# Mutating a nanobody against a DUF2283 domain-containing protein

The surface covered by this nanobody was built largely from β-strands, with a short helical segment and neighbouring loops, and mixed hydrophobic side chains with acidic ones. It belonged to a DUF2283 domain-containing protein from an Actinomycetes bacterium. All structures and binding changes below were computed, and none was checked by experiment.

Target sequence: MSTFTLEPELGVAYFKFSESKIDRTVELNPDLNIDLDADGKPVGIEFLRSSPTVPFDRLRDEFAFKLSELDLIRRVLPTI

Starting nanobody: QVQLVESGGGVVQPGRSLRLSCAASGSISSLLVIGWYRQAPGKQRELVASILQVGGIINYADSVKGRFTISRDNSKNTMYLQMNSLKPEDTAVYYCYAFDRRFFRSGNRPKSDYWGQGTQVTVSS

Backbone model:
Amino acid sequence: MSTFTLEPELGVAYFKFSESKIDRTVELNPDLNIDLDADGKPVGIEFLRSSPTVPFDRLRDEFAFKLSELDLIRRVLPTI
Amino acid sequence: QVQLVESGGGVVQPGRSLRLSCAASGSISSLLVIGWYRQAPGKQRELVASILQVGGIINYADSVKGRFTISRDNSKNTMYLQMNSLKPEDTAVYYCYAFDRRFFRSGNRPKSDYWGQGTQVTVSS
């Protein structure tokens, strides 16, 4: 079950896609980090500022995000 | 598990400067954001300045931009708020604040983040 948590005053947010244990965290760019499980699948995205730059092509191609997950990110992105 | 201790508050005349310090101790490696809030009598607590621990992105409230500077010394686990050109409107209790990324990842947020005890800043003639 996916959840989204926002701290607007601080400019940070988190989108959680999975309950898997986080194995490692990858800095995608200065605006966001990706938490990955041991299989390299996405656990969540940590948004580090308001109006973040989100490289959807890289999420799909480099980190195996599903289209449904990308659509969820697009839906919450204006609120960040 | 995180303790924040402020210092540097006081009474000063308008136009003068003060420097606040916040020393952090305990389980600080998971802190994502550190910063300063202030609360004037009868007003809501407001964010003054913050630092994102990853990458060092800094944010300021519009009312303090150009006058206040937040900084940190990671070797001492201390952050600072340099307050220049102080105005009577800056009179408030200033609180050191920290936000722990672990609570994001769990999907549960604690009822309270980490807060210091507060230090009074009074700007008056």

Residues were numbered sequentially along each chain, not by an antibody scheme. Each mutant was made from, and compared with, the best design so far, called the incumbent.

## Y97W

With Y97W in CDR3, the binder was predicted to bind far worse. The tyrosine had rested against target L10, but the mutant could not be placed reliably on the target. The larger indole may have fitted this site poorly.

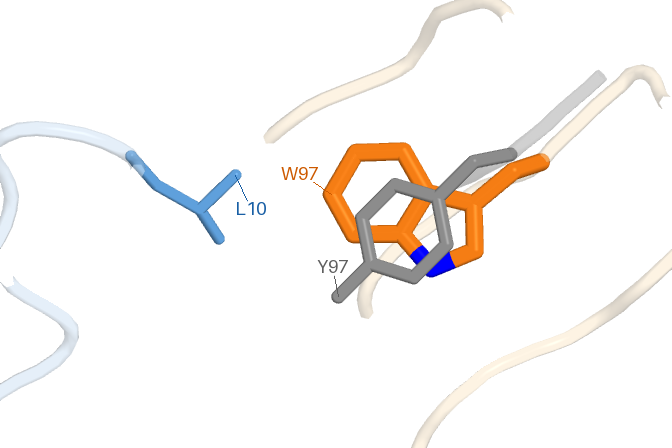
Y97W beside target L10, with the old side chain gray, the new one orange and target residues blue, as in all close-ups. Only one of the repeated predictions is pictured each time, with dashes for its possible hydrogen bonds; the text follows the consensus of the predictions, so the two can differ.

## F99L, K111E and S112A

The predicted hold of this CDR3 triple mutant was firmer, and it became the incumbent. Binder F99 had lain against target E7 and L10, whereas leucine only grazed L10 and V12. Positions 111 and 112 made no lasting contact before or after.

Elsewhere, binder L47 settled against target E9 and L10, binder R105 gained a salt bridge to target E46, and binder Y37 lost its hydrogen bond to target E9. The smaller leucine may have let the interface reseat, but no mutation could be credited alone.

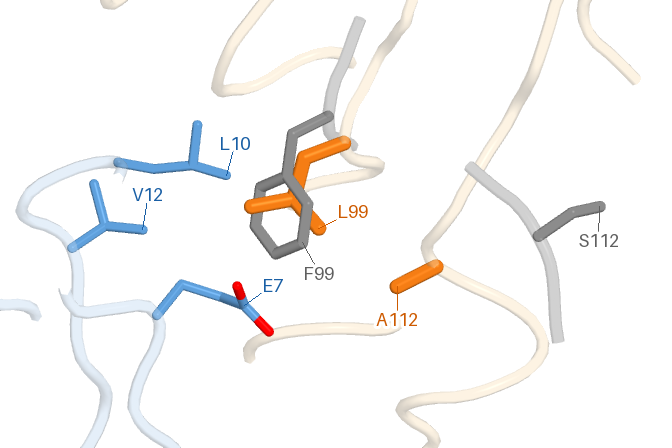
F99L and S112A with target E7, L10 and V12.

## F104E

Predicted affinity fell sharply with F104E. This CDR3 phenylalanine had spread across target T5, E7, V12, A13 and Y14, and the mutant had no dependable binding geometry. Glutamate removed a broad nonpolar face and would have brought negative charge near target E7.

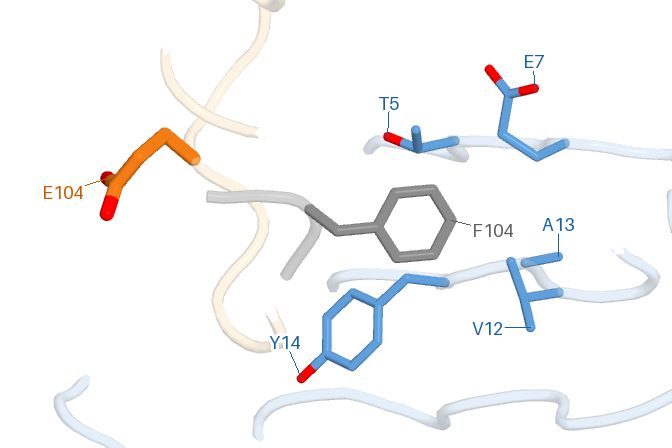
F104E, laid onto the earlier design's pose, with target T5, E7, V12, A13 and Y14.

## L32I

For L32I in CDR1, the predicted advantage lay heavily with the incumbent. Leucine had touched target V12, but isoleucine kept no steady contact. Binder F104 traded target T5 and E7 for E46, binder F103 moved onto T5, and binder R105 lost its packing against target Y14. Branching closer to the backbone apparently unsettled CDR3 as well.

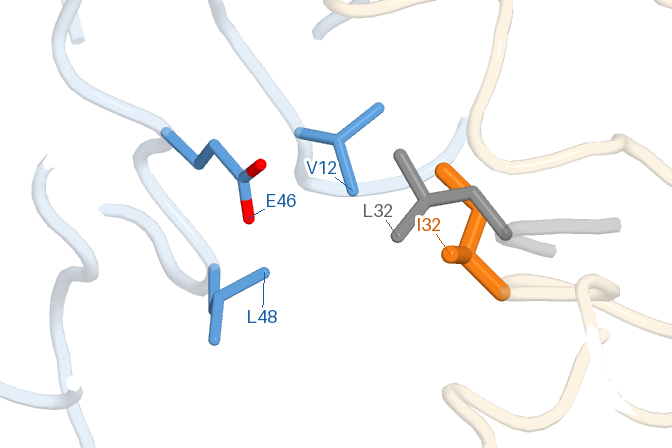
L32I with target V12, E46 and L48.

## R105L

R105L seemed, in the prediction, to hurt binding severely. This CDR3 arginine had lain along target Y14 and I22, hydrogen-bonded to T25 and formed salt bridges with D35 and E46. Leucine offered hydrocarbon without the charged tip, and no credible complex emerged.

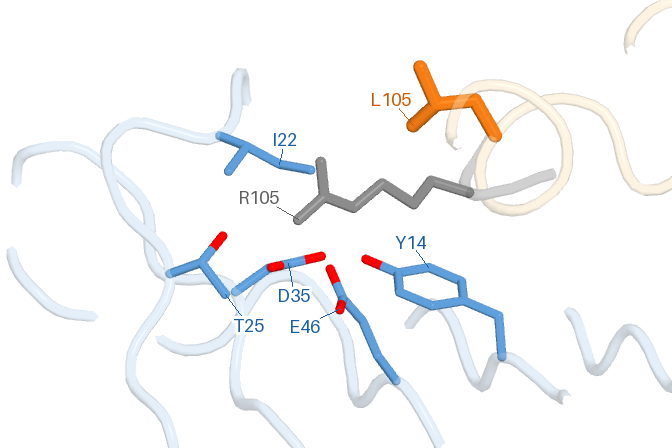
R105L with target Y14, I22, T25, D35 and E46.

## L31F

With L31F in CDR1, the modelled binder engaged the target better, and this mutant became the incumbent. Neither side chain made a steady target contact, although the hydrogen bond from binder Y37 to target E9 returned. The effect was presumably indirect, and the contacts did not reveal its cause.

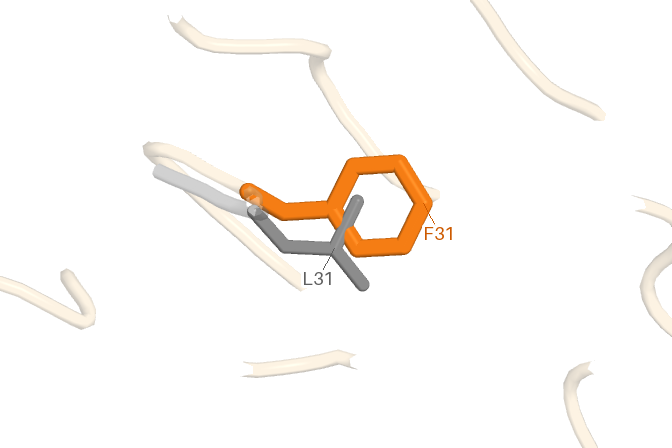
L31F, with no target residue close enough to be drawn.

## R105S

With R105S in place, the binder was expected to bind far worse, and its position on the target became uncertain. Serine was polar but short and uncharged, so it could replace neither arginine's packing on target Y14 and I22 nor its salt bridges to D35 and E46.

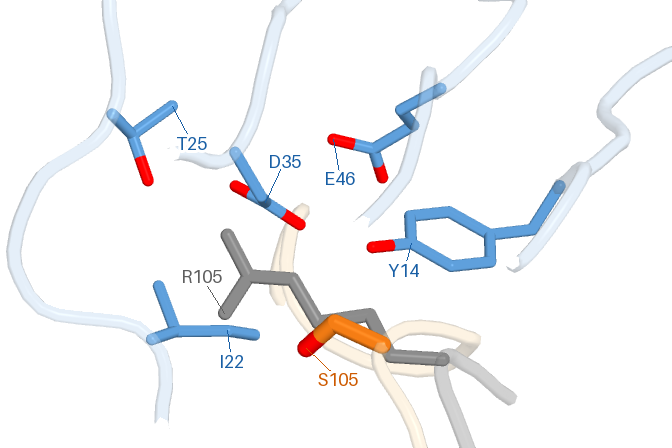
R105S with target Y14, I22, T25, D35 and E46.

## S50V, R101Q and F104D

This mutant's predicted hold was much looser, with no trustworthy pose. In CDR2, S50 had only brushed target L10. In CDR3, glutamine removed the charge that paired R101 with target E46, while aspartate replaced the F104 ring, which in this incumbent also reached target L6. The earlier F104E result suggested that the last change could have sufficed, but the three were not separated.

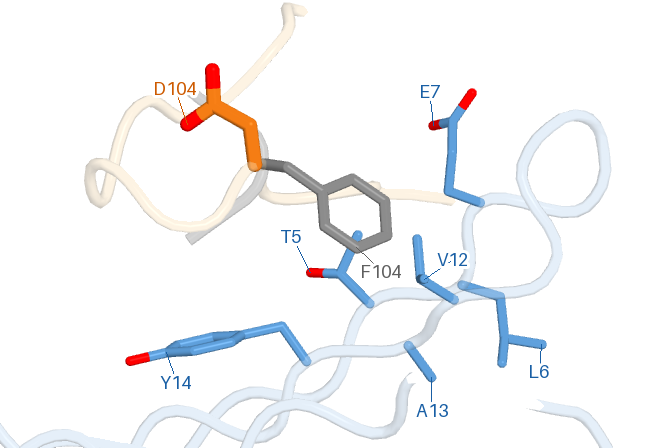
F104D with target T5, L6, E7, V12, A13 and Y14.

## F104L

Computed affinity dropped steeply with F104L, and the mutant found no convincing placement. Leucine preserved hydrophobic character, so nonpolarity alone appeared insufficient. Covering target T5 to E7 and V12 to Y14 together probably required the breadth of the flat ring.

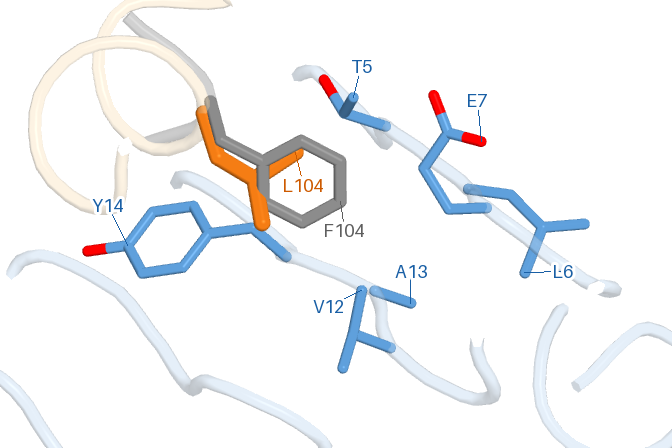
F104L with target T5, L6, E7, V12, A13 and Y14.

## Y97W, R105F and G107H

The prediction strongly favored the incumbent over this CDR3 mutant, whose docking remained unresolved. Tryptophan replaced the tyrosine on target L10, phenylalanine removed the charge that met target D35 and E46, and histidine added bulk where glycine had skimmed target T5. Any of these could have contributed.

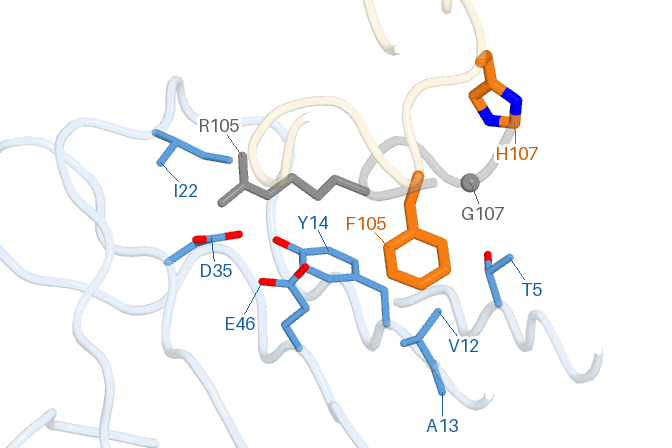
R105F and G107H with target T5, V12, A13, Y14, I22, D35 and E46.

## Y97W on the L31F incumbent

Y97W alone appeared to harm predicted binding greatly in this background too. This time tryptophan did rest against target L10, but binder R105 lost its salt bridge to target E46. Accommodating the larger ring may have shifted other parts of CDR3.

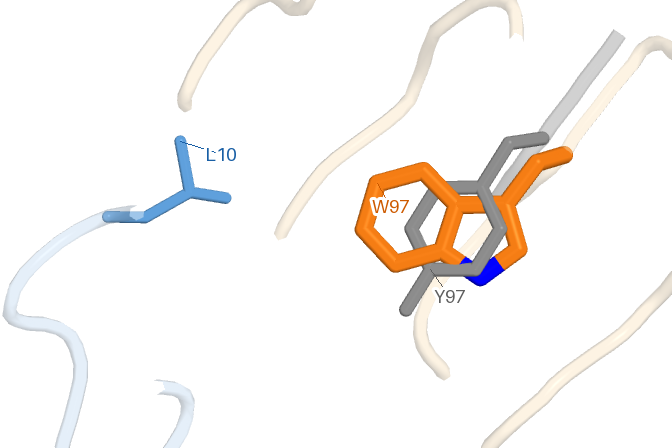
Y97W with target L10.

## L52I, R101K and R105I

With these mutations, the target was predicted to be engaged far less well, and no reliable arrangement was found. L52I reshaped the CDR2 contact with target L48, and R101K kept a positive charge for target E46 on a shorter side chain. R105I removed the charge serving target D35 and E46. That loss was the likeliest cause, so lysine at 101 could not be judged.

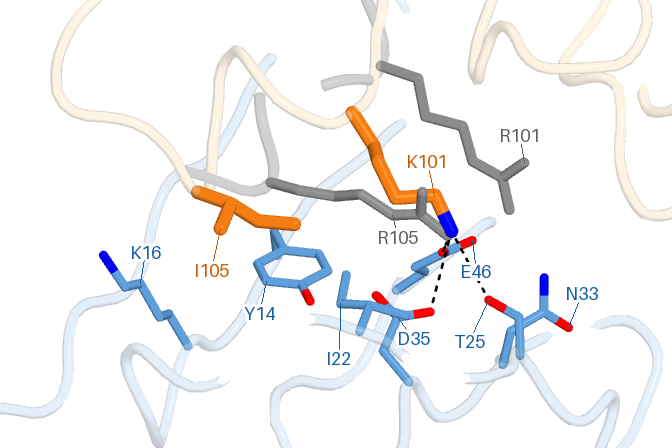
R105I and R101K with target Y14, K16, I22, T25, N33, D35 and E46.

## R109Y

With R109Y in CDR3, the binder was predicted to bind worse. In the incumbent, arginine lay against target T5 and E7 and formed a salt bridge with E7. Tyrosine kept the T5 contact and hydrogen-bonded to E7, while binder Y37 lost its bond to target E9. A neutral hydroxyl seemed only a partial substitute for the charge pair.

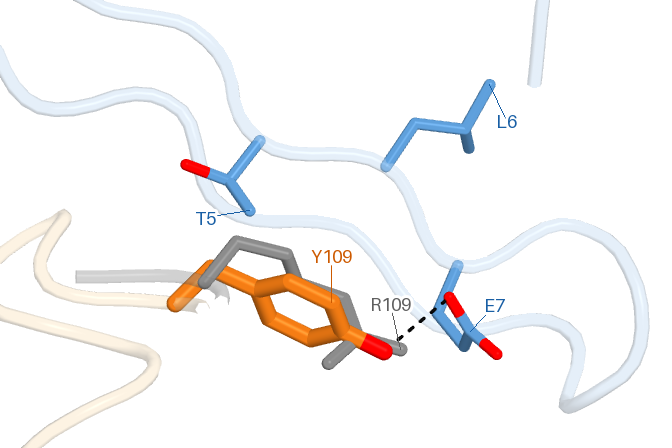
R109Y with target T5, L6 and E7.

## L32A

The computed hold of L32A was far looser, and its binding mode was undefined. Alanine was probably too short to reach target V12 as leucine had. Together with L32I, this suggested that both length and shape mattered here.

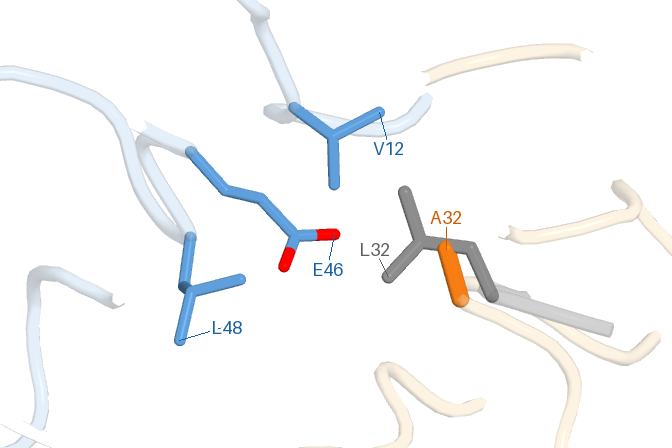
L32A with target V12, E46 and L48.

## L32G, S50F and F104N

Predicted affinity decreased greatly for this mutant, which yielded no dependable complex. Glycine removed the side chain touching target V12, phenylalanine added bulk near target L10, and asparagine put a small polar group in place of the ring spanning the strands. Positions 32 and 104 had each proved sensitive alone, so little could be inferred about S50F.

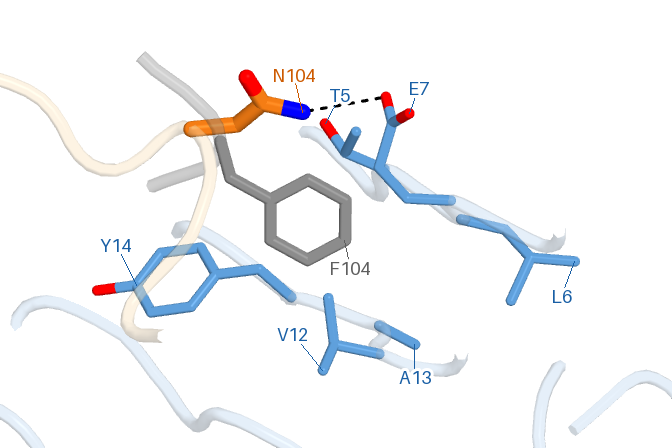
F104N with target T5, L6, E7, V12, A13 and Y14.

## S106Y

Against S106Y in CDR3, the incumbent had a large predicted advantage. Serine and tyrosine both made only glancing contact with target K16. However, binder Y37 lost its hydrogen bond to target E9, and binder R105 its salt bridge to target E46. Binder R109 also left target T5, which binder F103 now touched. The added bulk may have displaced the loop.

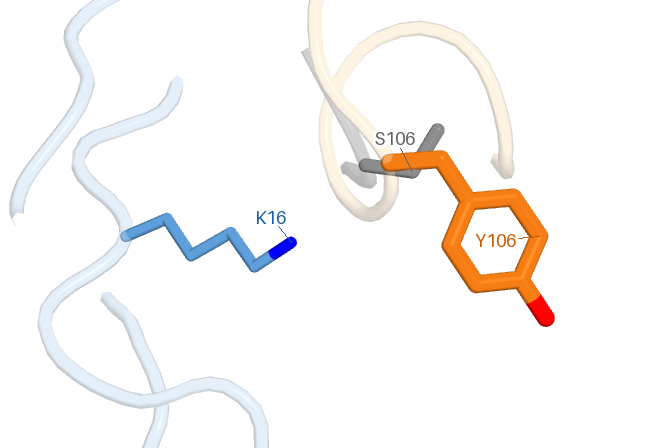
S106Y with target K16.

## F104I

F104I seemed to damage predicted binding badly, leaving no well-defined pose. Like leucine, isoleucine was hydrophobic but lacked the flat face that had covered the target strands around V12 and Y14.

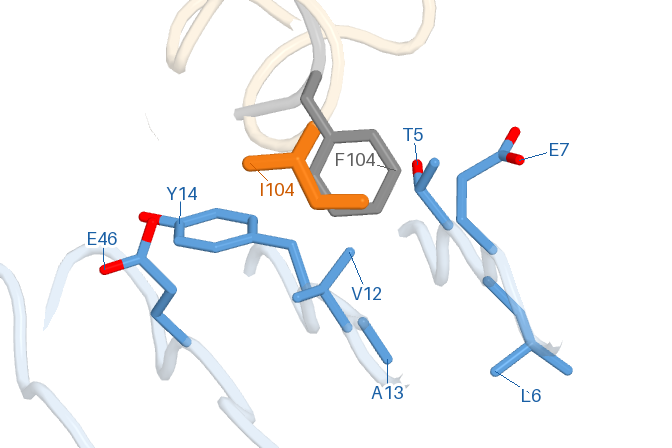
F104I with target T5, L6, E7, V12, A13, Y14 and E46.

## The resulting design and what the target favored

The best design carried L31F, F99L, K111E and S112A. It was predicted to bind far better than the starting nanobody, with moderate confidence in its modelled interface.

Final nanobody: QVQLVESGGGVVQPGRSLRLSCAASGSISSFLVIGWYRQAPGKQRELVASILQVGGIINYADSVKGRFTISRDNSKNTMYLQMNSLKPEDTAVYYCYALDRRFFRSGNRPEADYWGQGTQVTVSS

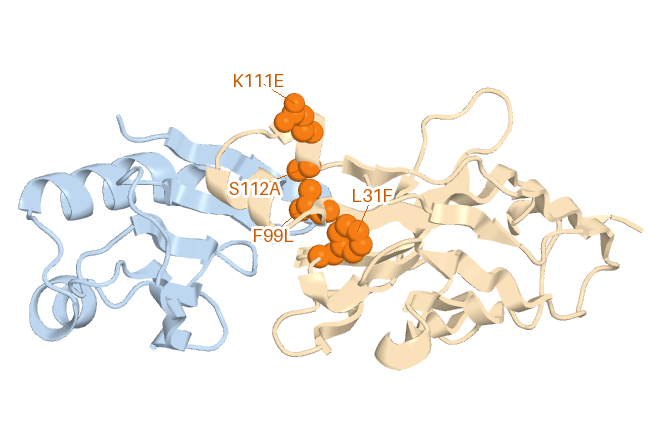
The final complex, with the target pale blue, the binder pale orange and side chains differing from the start as orange spheres.

The predictions favored a broad aromatic ring at binder position 104, lying across the target strands, and long cationic side chains facing the target's acids. Binder R105 paired with target D35 and E46 while packing on Y14 and I22, and binder R109 paired with target E7. Binder R101 also met E46, although it was never mutated alone.

Around this core, the models preferred leucine at 32 against target V12 and tyrosine at 97 against target L10. Binder V33 and L47 also touched L10, binder L52 met target L48, and binder Y37 hydrogen-bonded to target E9. The gains came from positions with little or no direct contact in the improved designs, including phenylalanine at 31.

The predictions argued against aliphatic or acidic replacements for F104, neutral replacements for R105 or R109, shortening or β-branching at 32, and larger side chains at 97 or 106.